# Side-chain swaps in a minibinder against a DUF7200 domain-containing protein

The target was a DUF7200 domain-containing protein: MAKINQIMIVVEGIGGFTIDSYMGVWFDNEEGMYWETHASMLNETHYESLYSSFMEMMHEVDESDWFELSLVEFKRIMEQLFQCYRIMKGEL

The starting minibinder was: DNTLAARLLNEIKRLLLELDDLELISSRVDPEIGGIQRARVIGRLKGKKFIIDIEYDKNTGNLKVRITAEDDNARDVIVDLILVALEAIIKAL

Predicted complex (target, then binder):
């Protein structure tokens, strides 16, 4: 049946979050912003640290519109990308 | 109807129709060309317009869902709904 190697969720005005079957997790947009992590970091121990690094990147490169992504929204996106990853890998 | 884009679109529409104050404006599944599957839903949630674009490239296995929303509240609801739909569709593979 269909095989999925990568899932990207693009929110217009912000950018795209991607997760692939090789545990890569990243954000990018047309303005050249880039942030990455690894699927093993997508858990409660690391979410605040990941959000801090993401927001640090946003503040260095972008205009104010990107400041609207909250920790709650960021965490929800990361959690769901991780679930999709687990399903792609056959763990769920 | 059997394509991944069509199945994801149908699941999204099923979930959307359970929402209060949801108006479905249009939806379509495009013919597959070159292994690329595309689908689109346009609607309003509490009067605020949103667009969901689905693209699946079966040559690479890359699935993309793009959300455009008139305001942050509609955006957040639609993002959550899409994540639920994605989980359901991927589990059915």
């Amino acid at each position: 049946m269909a095989k999925i190697n990568q899932i990207m969720i693009v929110v217009e005005g912000i950018g795209g979050f991607t997760i692939d079957s090789y545990m890569g997790v990243w954000f990018d947009n047309e303005e050249g912003m880039y942030w990455e992590t690894h699927a093993s970091m997508l858990n409660e121990t690391h979410y605040e640290s990941l959000y801090s690094s993401f927001m640090e990147m946003m503040h260095e490169v972008d205009e104010s519109d990107w400041f609207e992504l909250s920790l709650v929204e960021f965490k929800r996106i990361m959690e769901q990308l991780f679930q999709c990853y687990r399903i792609m890998k056959g763990e769920l | 109807d059997n394509t991944l884009a069509a199945r994801l679109l149908n699941e999204i529409k099923r979930l959307l129709l359970e929402l209060d104050d949801l108006e479905l404006i249009s939806s379509r599944v495009d013919p597959e060309i070159g292994g690329i599957q595309r689908a689109r839903v346009i609607g309003r949630l509490k009067g605020k317009k949103f667009i969901i674009d689905i693209e699946y490239d079966k040559n690479t296995g890359n699935l993309k869902v793009r959300i455009t929303a008139e305001d942050d509240n509609a955006r957040d609801v639609i993002v959550d709904l899409i994540l639920v739909a994605l989980e359901a569709i991927i589990k059915a593979l």

All structures and binding effects described here were computed, and none was measured in an experiment.

## 1. N62A + K64L + V79F

On binder strand 4, N62 lay against target Q6, and K64 against target M8 and V10. V79, on helix 2, only grazed target V11. Predicted binding was about the same, so the start remained the incumbent. F79 reached target I9, V11, F17, W66 and I77, L64 kept the lysine's partners, and A62 nearly let go of Q6. The added contacts brought no net benefit, though gains and losses may have cancelled.

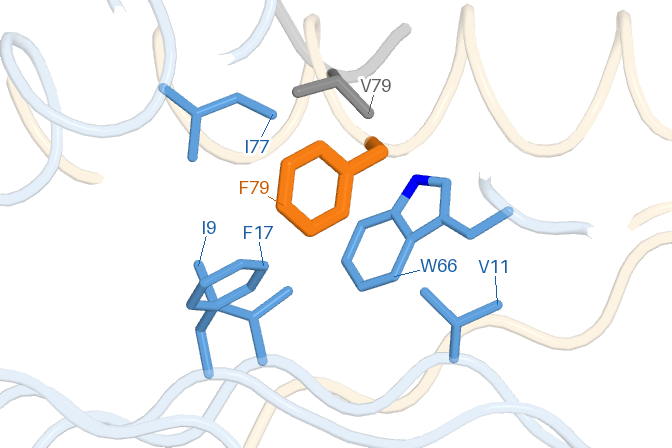
V79F is shown with target I9, V11, F17, W66 and I77, with the old side chain gray, the new one orange and target residues blue. These views use one predicted model apiece and draw its polar contacts as dashes; some don't hold up in repeat predictions, and the text doesn't count them.

## 2. K64F + K91G

Binder K64 rested on target M8 and V10, while K91 on helix 2 brushed target I87. Computed binding went down, and both swaps were dropped. F64 and G91 kept the same neighbors, so the contacts did not explain the loss. Glycine may have destabilized the helix.

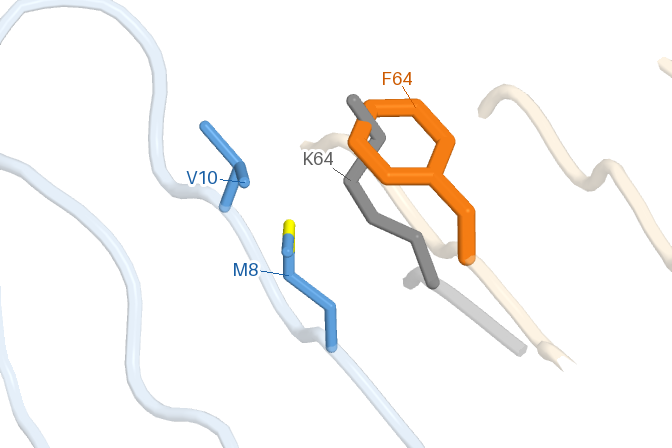
K64F is shown beside target M8 and V10.

## 3. L63Y + T68K

On strand 4, binder L63 touched target I4 and formed backbone hydrogen bonds with target Q6 and M8. T68 sat against target E12. This design was expected to be a weaker binder and was set aside. Y63 kept the backbone pairing and also reached target I7, while K68 stayed beside E12. The bulkier, more polar tyrosine may have suited the two isoleucines poorly, but neither swap was tested alone.

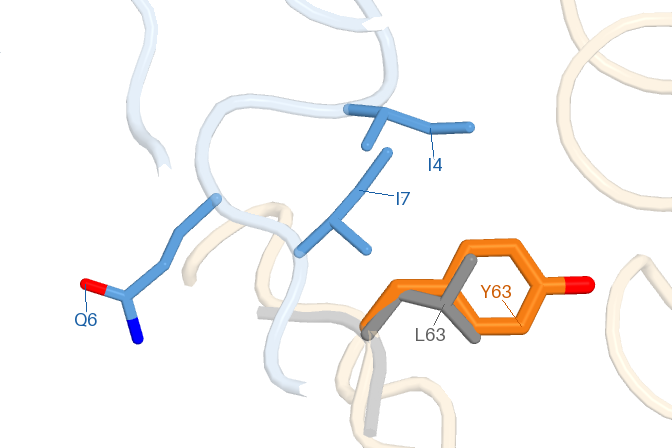
L63Y is shown with target I4, Q6 and I7.

## 4. D72K

D72, in a binder loop, had no lasting contact with the target. Predicted binding was stronger, and this design became the incumbent. K72 came just within reach of target E68 and E73. Charges act at a distance, so replacing a negative side chain with a positive one near two glutamates probably helped even without close packing.

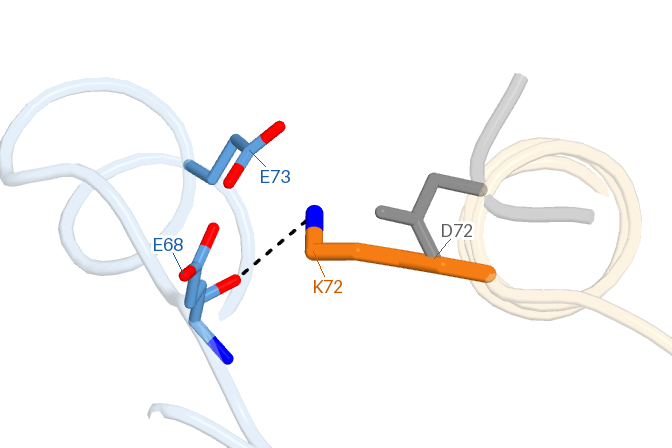
D72K is shown with target E68 and E73.

## 5. L63V

Binder L63 leaned on target I4 while its backbone paired with target Q6 and M8. Computed binding held about level, and the incumbent kept leucine. V63 preserved both the I4 contact and the pairing, suggesting that a smaller aliphatic side chain was enough here.

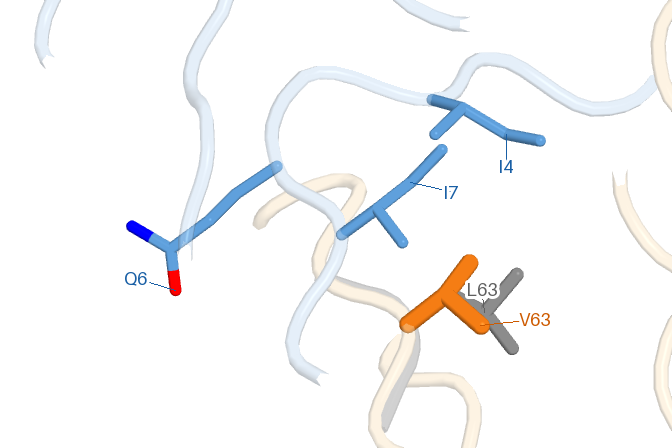
L63V is shown beside target I4, Q6 and I7.

## 6. L86I + E87Q

On helix 2, binder L86 contacted target I9, and E87 only skimmed target Q80, Q83 and I87. Computed binding went up, and both swaps joined D72K in the incumbent. I86 now met target I7. Q87 hydrogen-bonded to the backbone of target Q80 and settled against target Q83, C84 and I87. Unlike charged glutamate, glutamine can donate a hydrogen bond, which may have helped, although the credit could not be divided between the swaps.

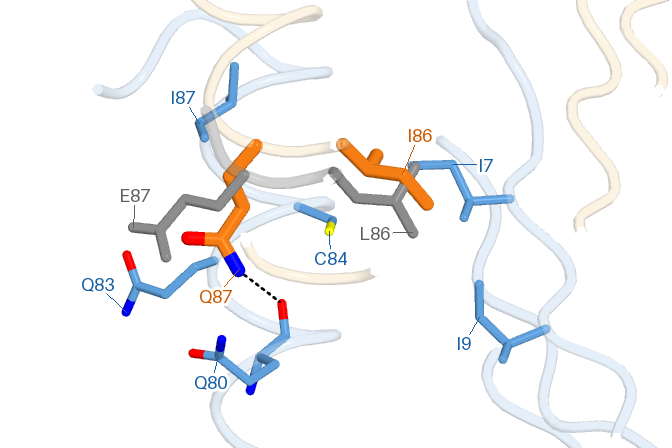
E87Q and L86I are shown with target I7, I9, Q80, Q83, C84 and I87.

## 7. T68D

Binder T68 lay against target E12. Predicted binding was essentially unchanged, so threonine stayed. D68 kept the same contact despite bringing two acids together, perhaps because water screened their charges at this end of the strand.

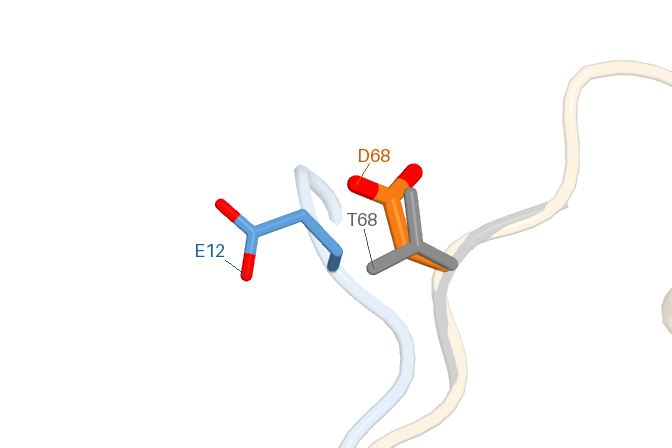
T68D is shown next to target E12.

## 8. R66H

R66, on binder strand 4, touched target V10 and formed a salt bridge with target E12. The design was expected to bind about as well as the incumbent and was not adopted. H66 contacted both residues and hydrogen-bonded to E12, which plausibly made up for the salt bridge.

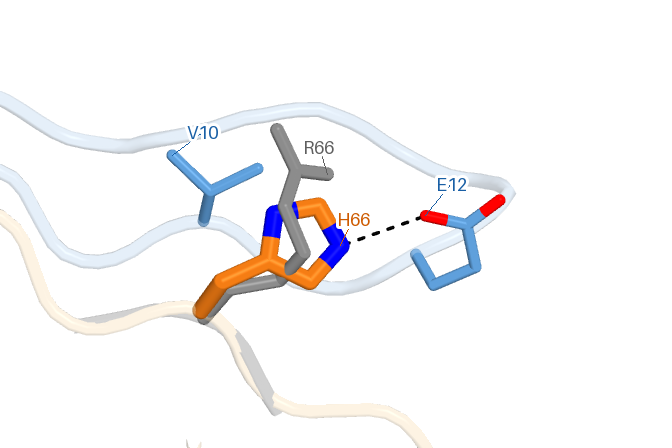
R66H is shown with target V10 and E12.

## 9. N62H + L63E + D80E

Binder N62 touched target Q6, and L63 lay on target I4 within the paired strand. D80, on helix 2, formed a salt bridge with target R76. Predicted binding was far weaker, and the incumbent stood.

The binder shifted, and the E63 backbone now paired with target K3, N5 and Q6 instead of Q6 and M8. H62 moved to target N5, and E80 had no stable partner. A charge beside the hydrophobic I4 may have pushed the strand out of register, though the other swaps could have contributed.

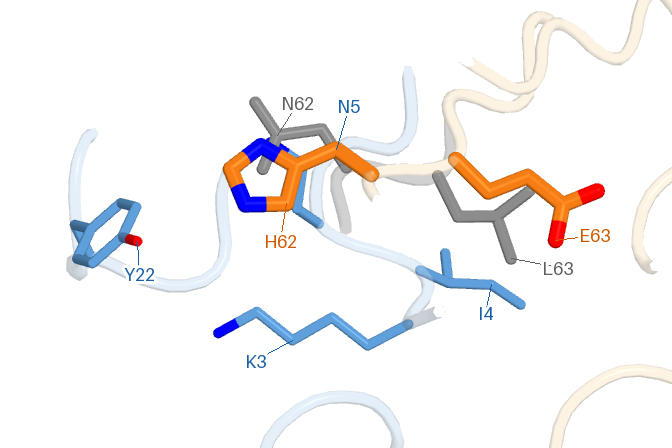
L63E and N62H are shown with target K3, I4, N5 and Y22, with the old binder laid onto the new pose.

## 10. V65I + D76E + I86L

The backbone of binder V65 paired with target M8 and V10. On helix 2, D76 sat near the similarly charged target E73, and I86 touched target I7. Computed binding went down, so nothing was carried forward.

I65 added a contact with target I9, and L86 one with target C84, while E76 remained near E73. Elsewhere, binder K72 lost a salt bridge it had by then formed with target E73, and Q87 lost touch with target C84. Those losses may have outweighed the new packing.

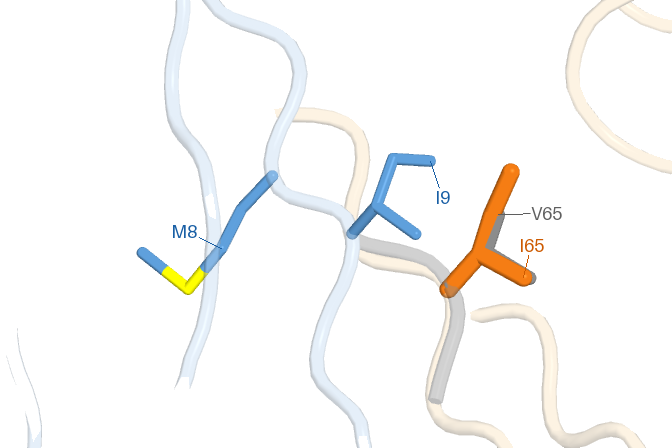
V65I is shown beside target M8 and I9.

## 11. T60E + D80W + I86Q

Binder loop residue T60 made a backbone hydrogen bond to target N5, D80 formed a salt bridge with target R76, and I86 rested on target I7. The result was expected to be a stronger binder, and all three swaps entered the incumbent.

In a shifted pose, Q86 nestled against target I9, I77 and Q80, hydrogen-bonding to Q80 and to the I77 backbone. Binder I78 gained contacts with target V11 and F67. E60 kept the N5 bond, and W80 had no persistent target contact. Glutamine's hydrogen bonds may have anchored helix 2 in its new position, but this design did not isolate them.

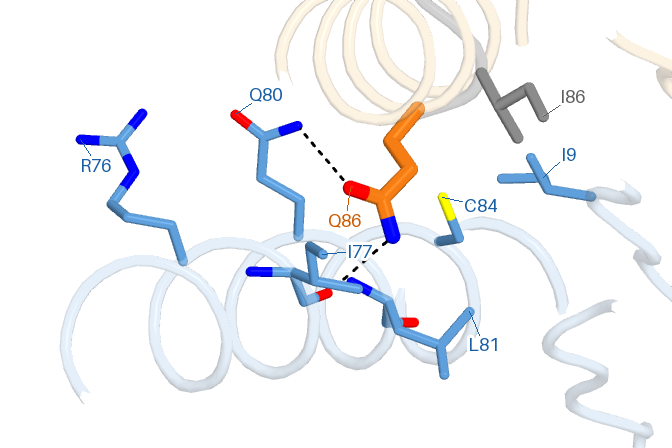
I86Q is shown with target I9, R76, I77, Q80, L81 and C84, with the old binder laid onto the new pose.

## 12. V65I

Binder V65 held target M8 and V10 through its backbone. Computed binding hardly moved, and valine was retained. I65 made the same bonds, with some contacts gained and lost elsewhere. Both residues are beta-branched and favor strands, which probably made them interchangeable.

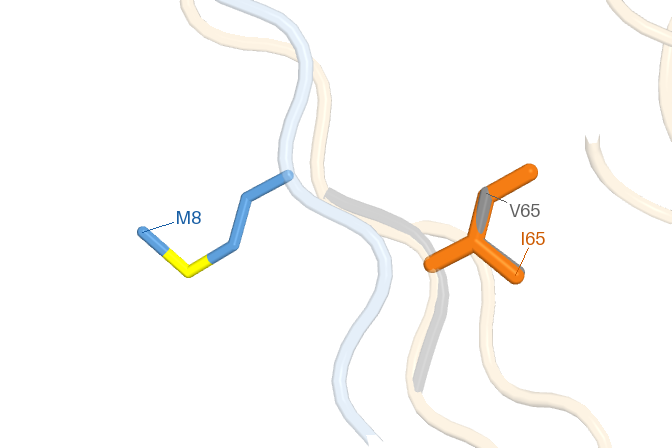
V65I is shown with target M8.

## 13. E60K

Binder E60 hydrogen-bonded to target N5 through its backbone. Predicted binding stayed about the same, leaving the incumbent in place. K60 kept that bond, and since it came from the main chain, the side chain's charge probably mattered little.

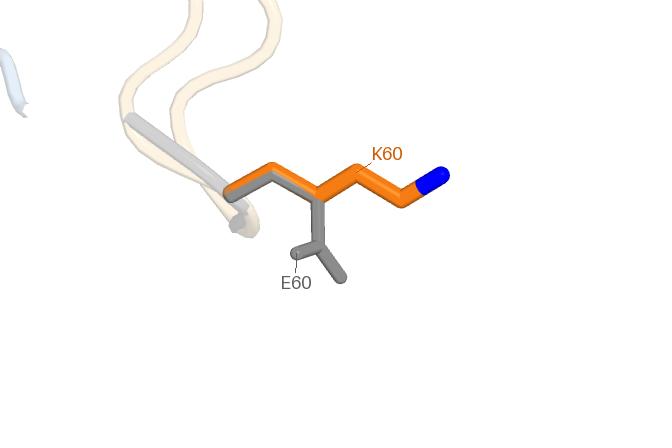
E60K is shown with no target residue close enough to be drawn.

## 14. V65I + T68D + Q86L

Binder V65 paired with target M8 and V10, and T68 touched target E12. Q86 contacted target I9 and hydrogen-bonded to target I77 and Q80. Computed binding went down sharply, and the design was discarded.

I65 and D68 kept their partners, but L86 retained only I9. The pose changed, and binder I78 came away from target V11 and F67. V65I alone had been neutral on this incumbent, as had T68D on an earlier one, so losing glutamine was the likeliest cause.

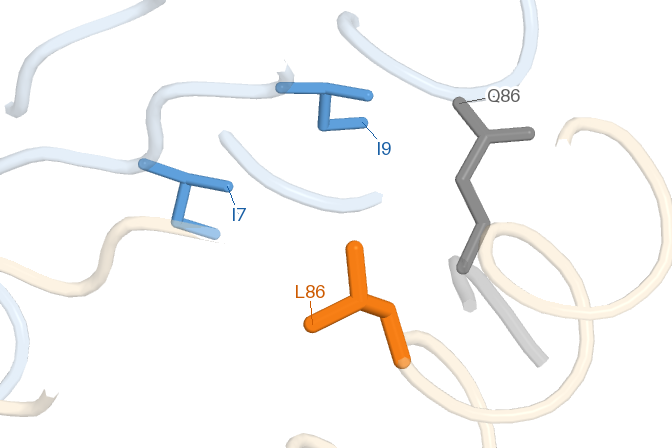
Q86L is shown with target I7 and I9, with the old binder laid onto the new pose.

## 15. N62I + L83P + Q86V

Binder N62 just grazed target Q6. On helix 2, L83 lay against target R76 and I77 and made a backbone hydrogen bond to target Q80, while Q86 engaged target I9, I77 and Q80. This design was expected to be a much weaker binder and was not kept.

I62 made only faint contacts, and P83 retained just R76. V86 touched target I9, Q80 and L81 without hydrogen bonds. Proline tends to disrupt helices and valine lacks glutamine's amide, so either could have done the damage.

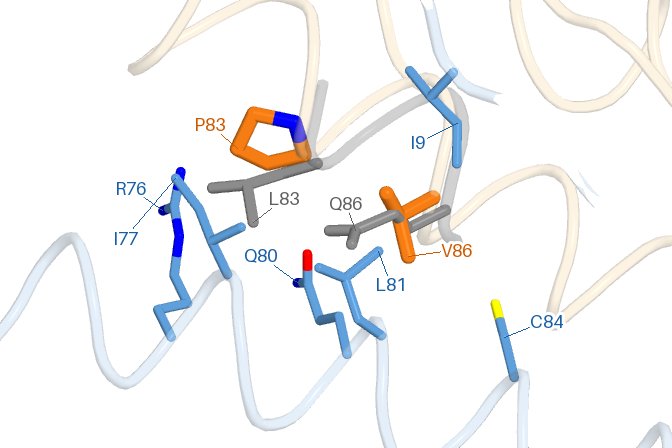
Q86V and L83P are shown with target I9, R76, I77, Q80, L81 and C84.

## 16. V65F + I67Y + R75K

Binder V65 and I67 paired through their backbones along target M8, V10 and E12, and R75 on helix 2 touched target E68. Predicted binding was weaker, so the incumbent stayed.

The pairing survived, with F65 reaching target I9 and Y67 reaching target V11. K75 met target F67 and formed a salt bridge with target E73. However, binder L83 and Q86 both lost their hydrogen bonds to target Q80. The two rings may have crowded helix 2 out of its preferred seat.

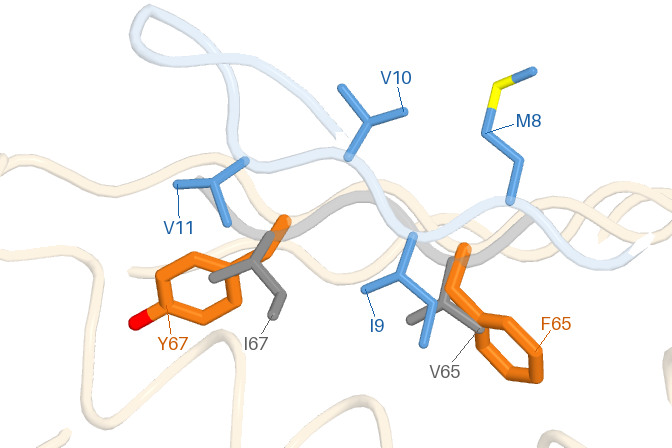
I67Y and V65F are shown with target M8, I9, V10 and V11.

## 17. E60Y + Q86M

Binder E60 made its backbone bond to target N5, while Q86 touched target I9 and hydrogen-bonded to target I77 and Q80. Computed binding fell steeply, and neither swap was adopted.

Y60 kept the N5 bond, but the binder moved, M86 contacted only target I7, and binder I78 again lost target V11 and F67. Position 60 had tolerated a charge reversal, so Q86M was the more probable cause. Methionine is close to glutamine in size but cannot replace its hydrogen bonds.

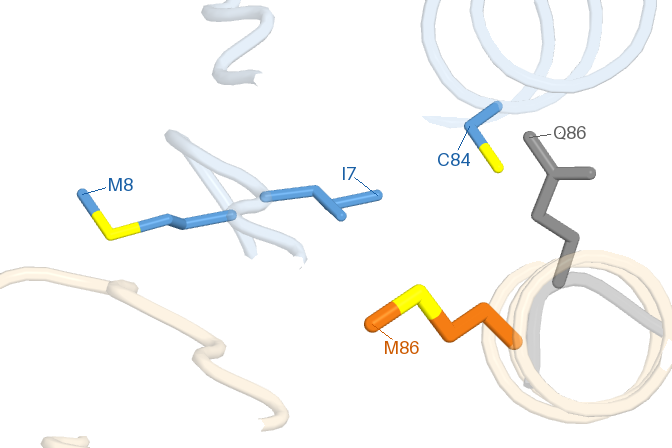
Q86M is shown with target I7, M8 and C84, with the old binder laid onto the new pose.

## The final design

Design 11 was the best overall, carrying T60E + D72K + D80W + L86Q + E87Q relative to the start. Its predicted binding was far stronger than the start's, and its interface was modelled with confidence.

Its sequence was: DNTLAARLLNEIKRLLLELDDLELISSRVDPEIGGIQRARVIGRLKGKKFIIDIEYDKNEGNLKVRITAEDKNARDVIVWLILVAQQAIIKAL

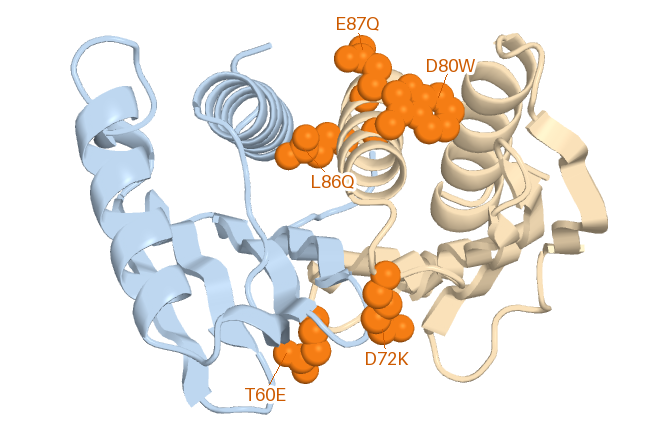
The whole final complex is shown with the target pale blue, the binder pale orange and the side chains that differ from the start as orange spheres.

## What this target wants from a binder

The predictions favored a binder strand paired in register with the target from N5 to E12, through the backbones of binder G61, L63, V65 and I67. Modest aliphatic side chains suited it: leucine or valine at 63, valine or isoleucine at 65, and isoleucine at 67. Arginine or histidine at 66 could engage target E12, and positions 60 and 68 each tolerated a change of charge.

On helix 2, the predictions favored hydrophobic I78, I82, L83, I89 and I90 over a target surface including I7, I9, V11, F67, I77 and C84. Among them, position 86 did best with glutamine, hydrogen-bonded to target I77 and Q80. At loop position 72, near target E68 and E73, lysine was preferred to aspartate.

The predictions argued most strongly against replacing binder Q86 with a hydrophobic residue in the final pose. Designs with glutamate at 63, aromatic rings at 63, 64, 65 or 67, or proline or glycine in helix 2 also had weaker predicted binding, although all of these swaps came with others. Extra hydrophobic contact alone did not reliably raise computed binding, and preserving the strand register and the helix's hydrogen bonds appeared to matter more.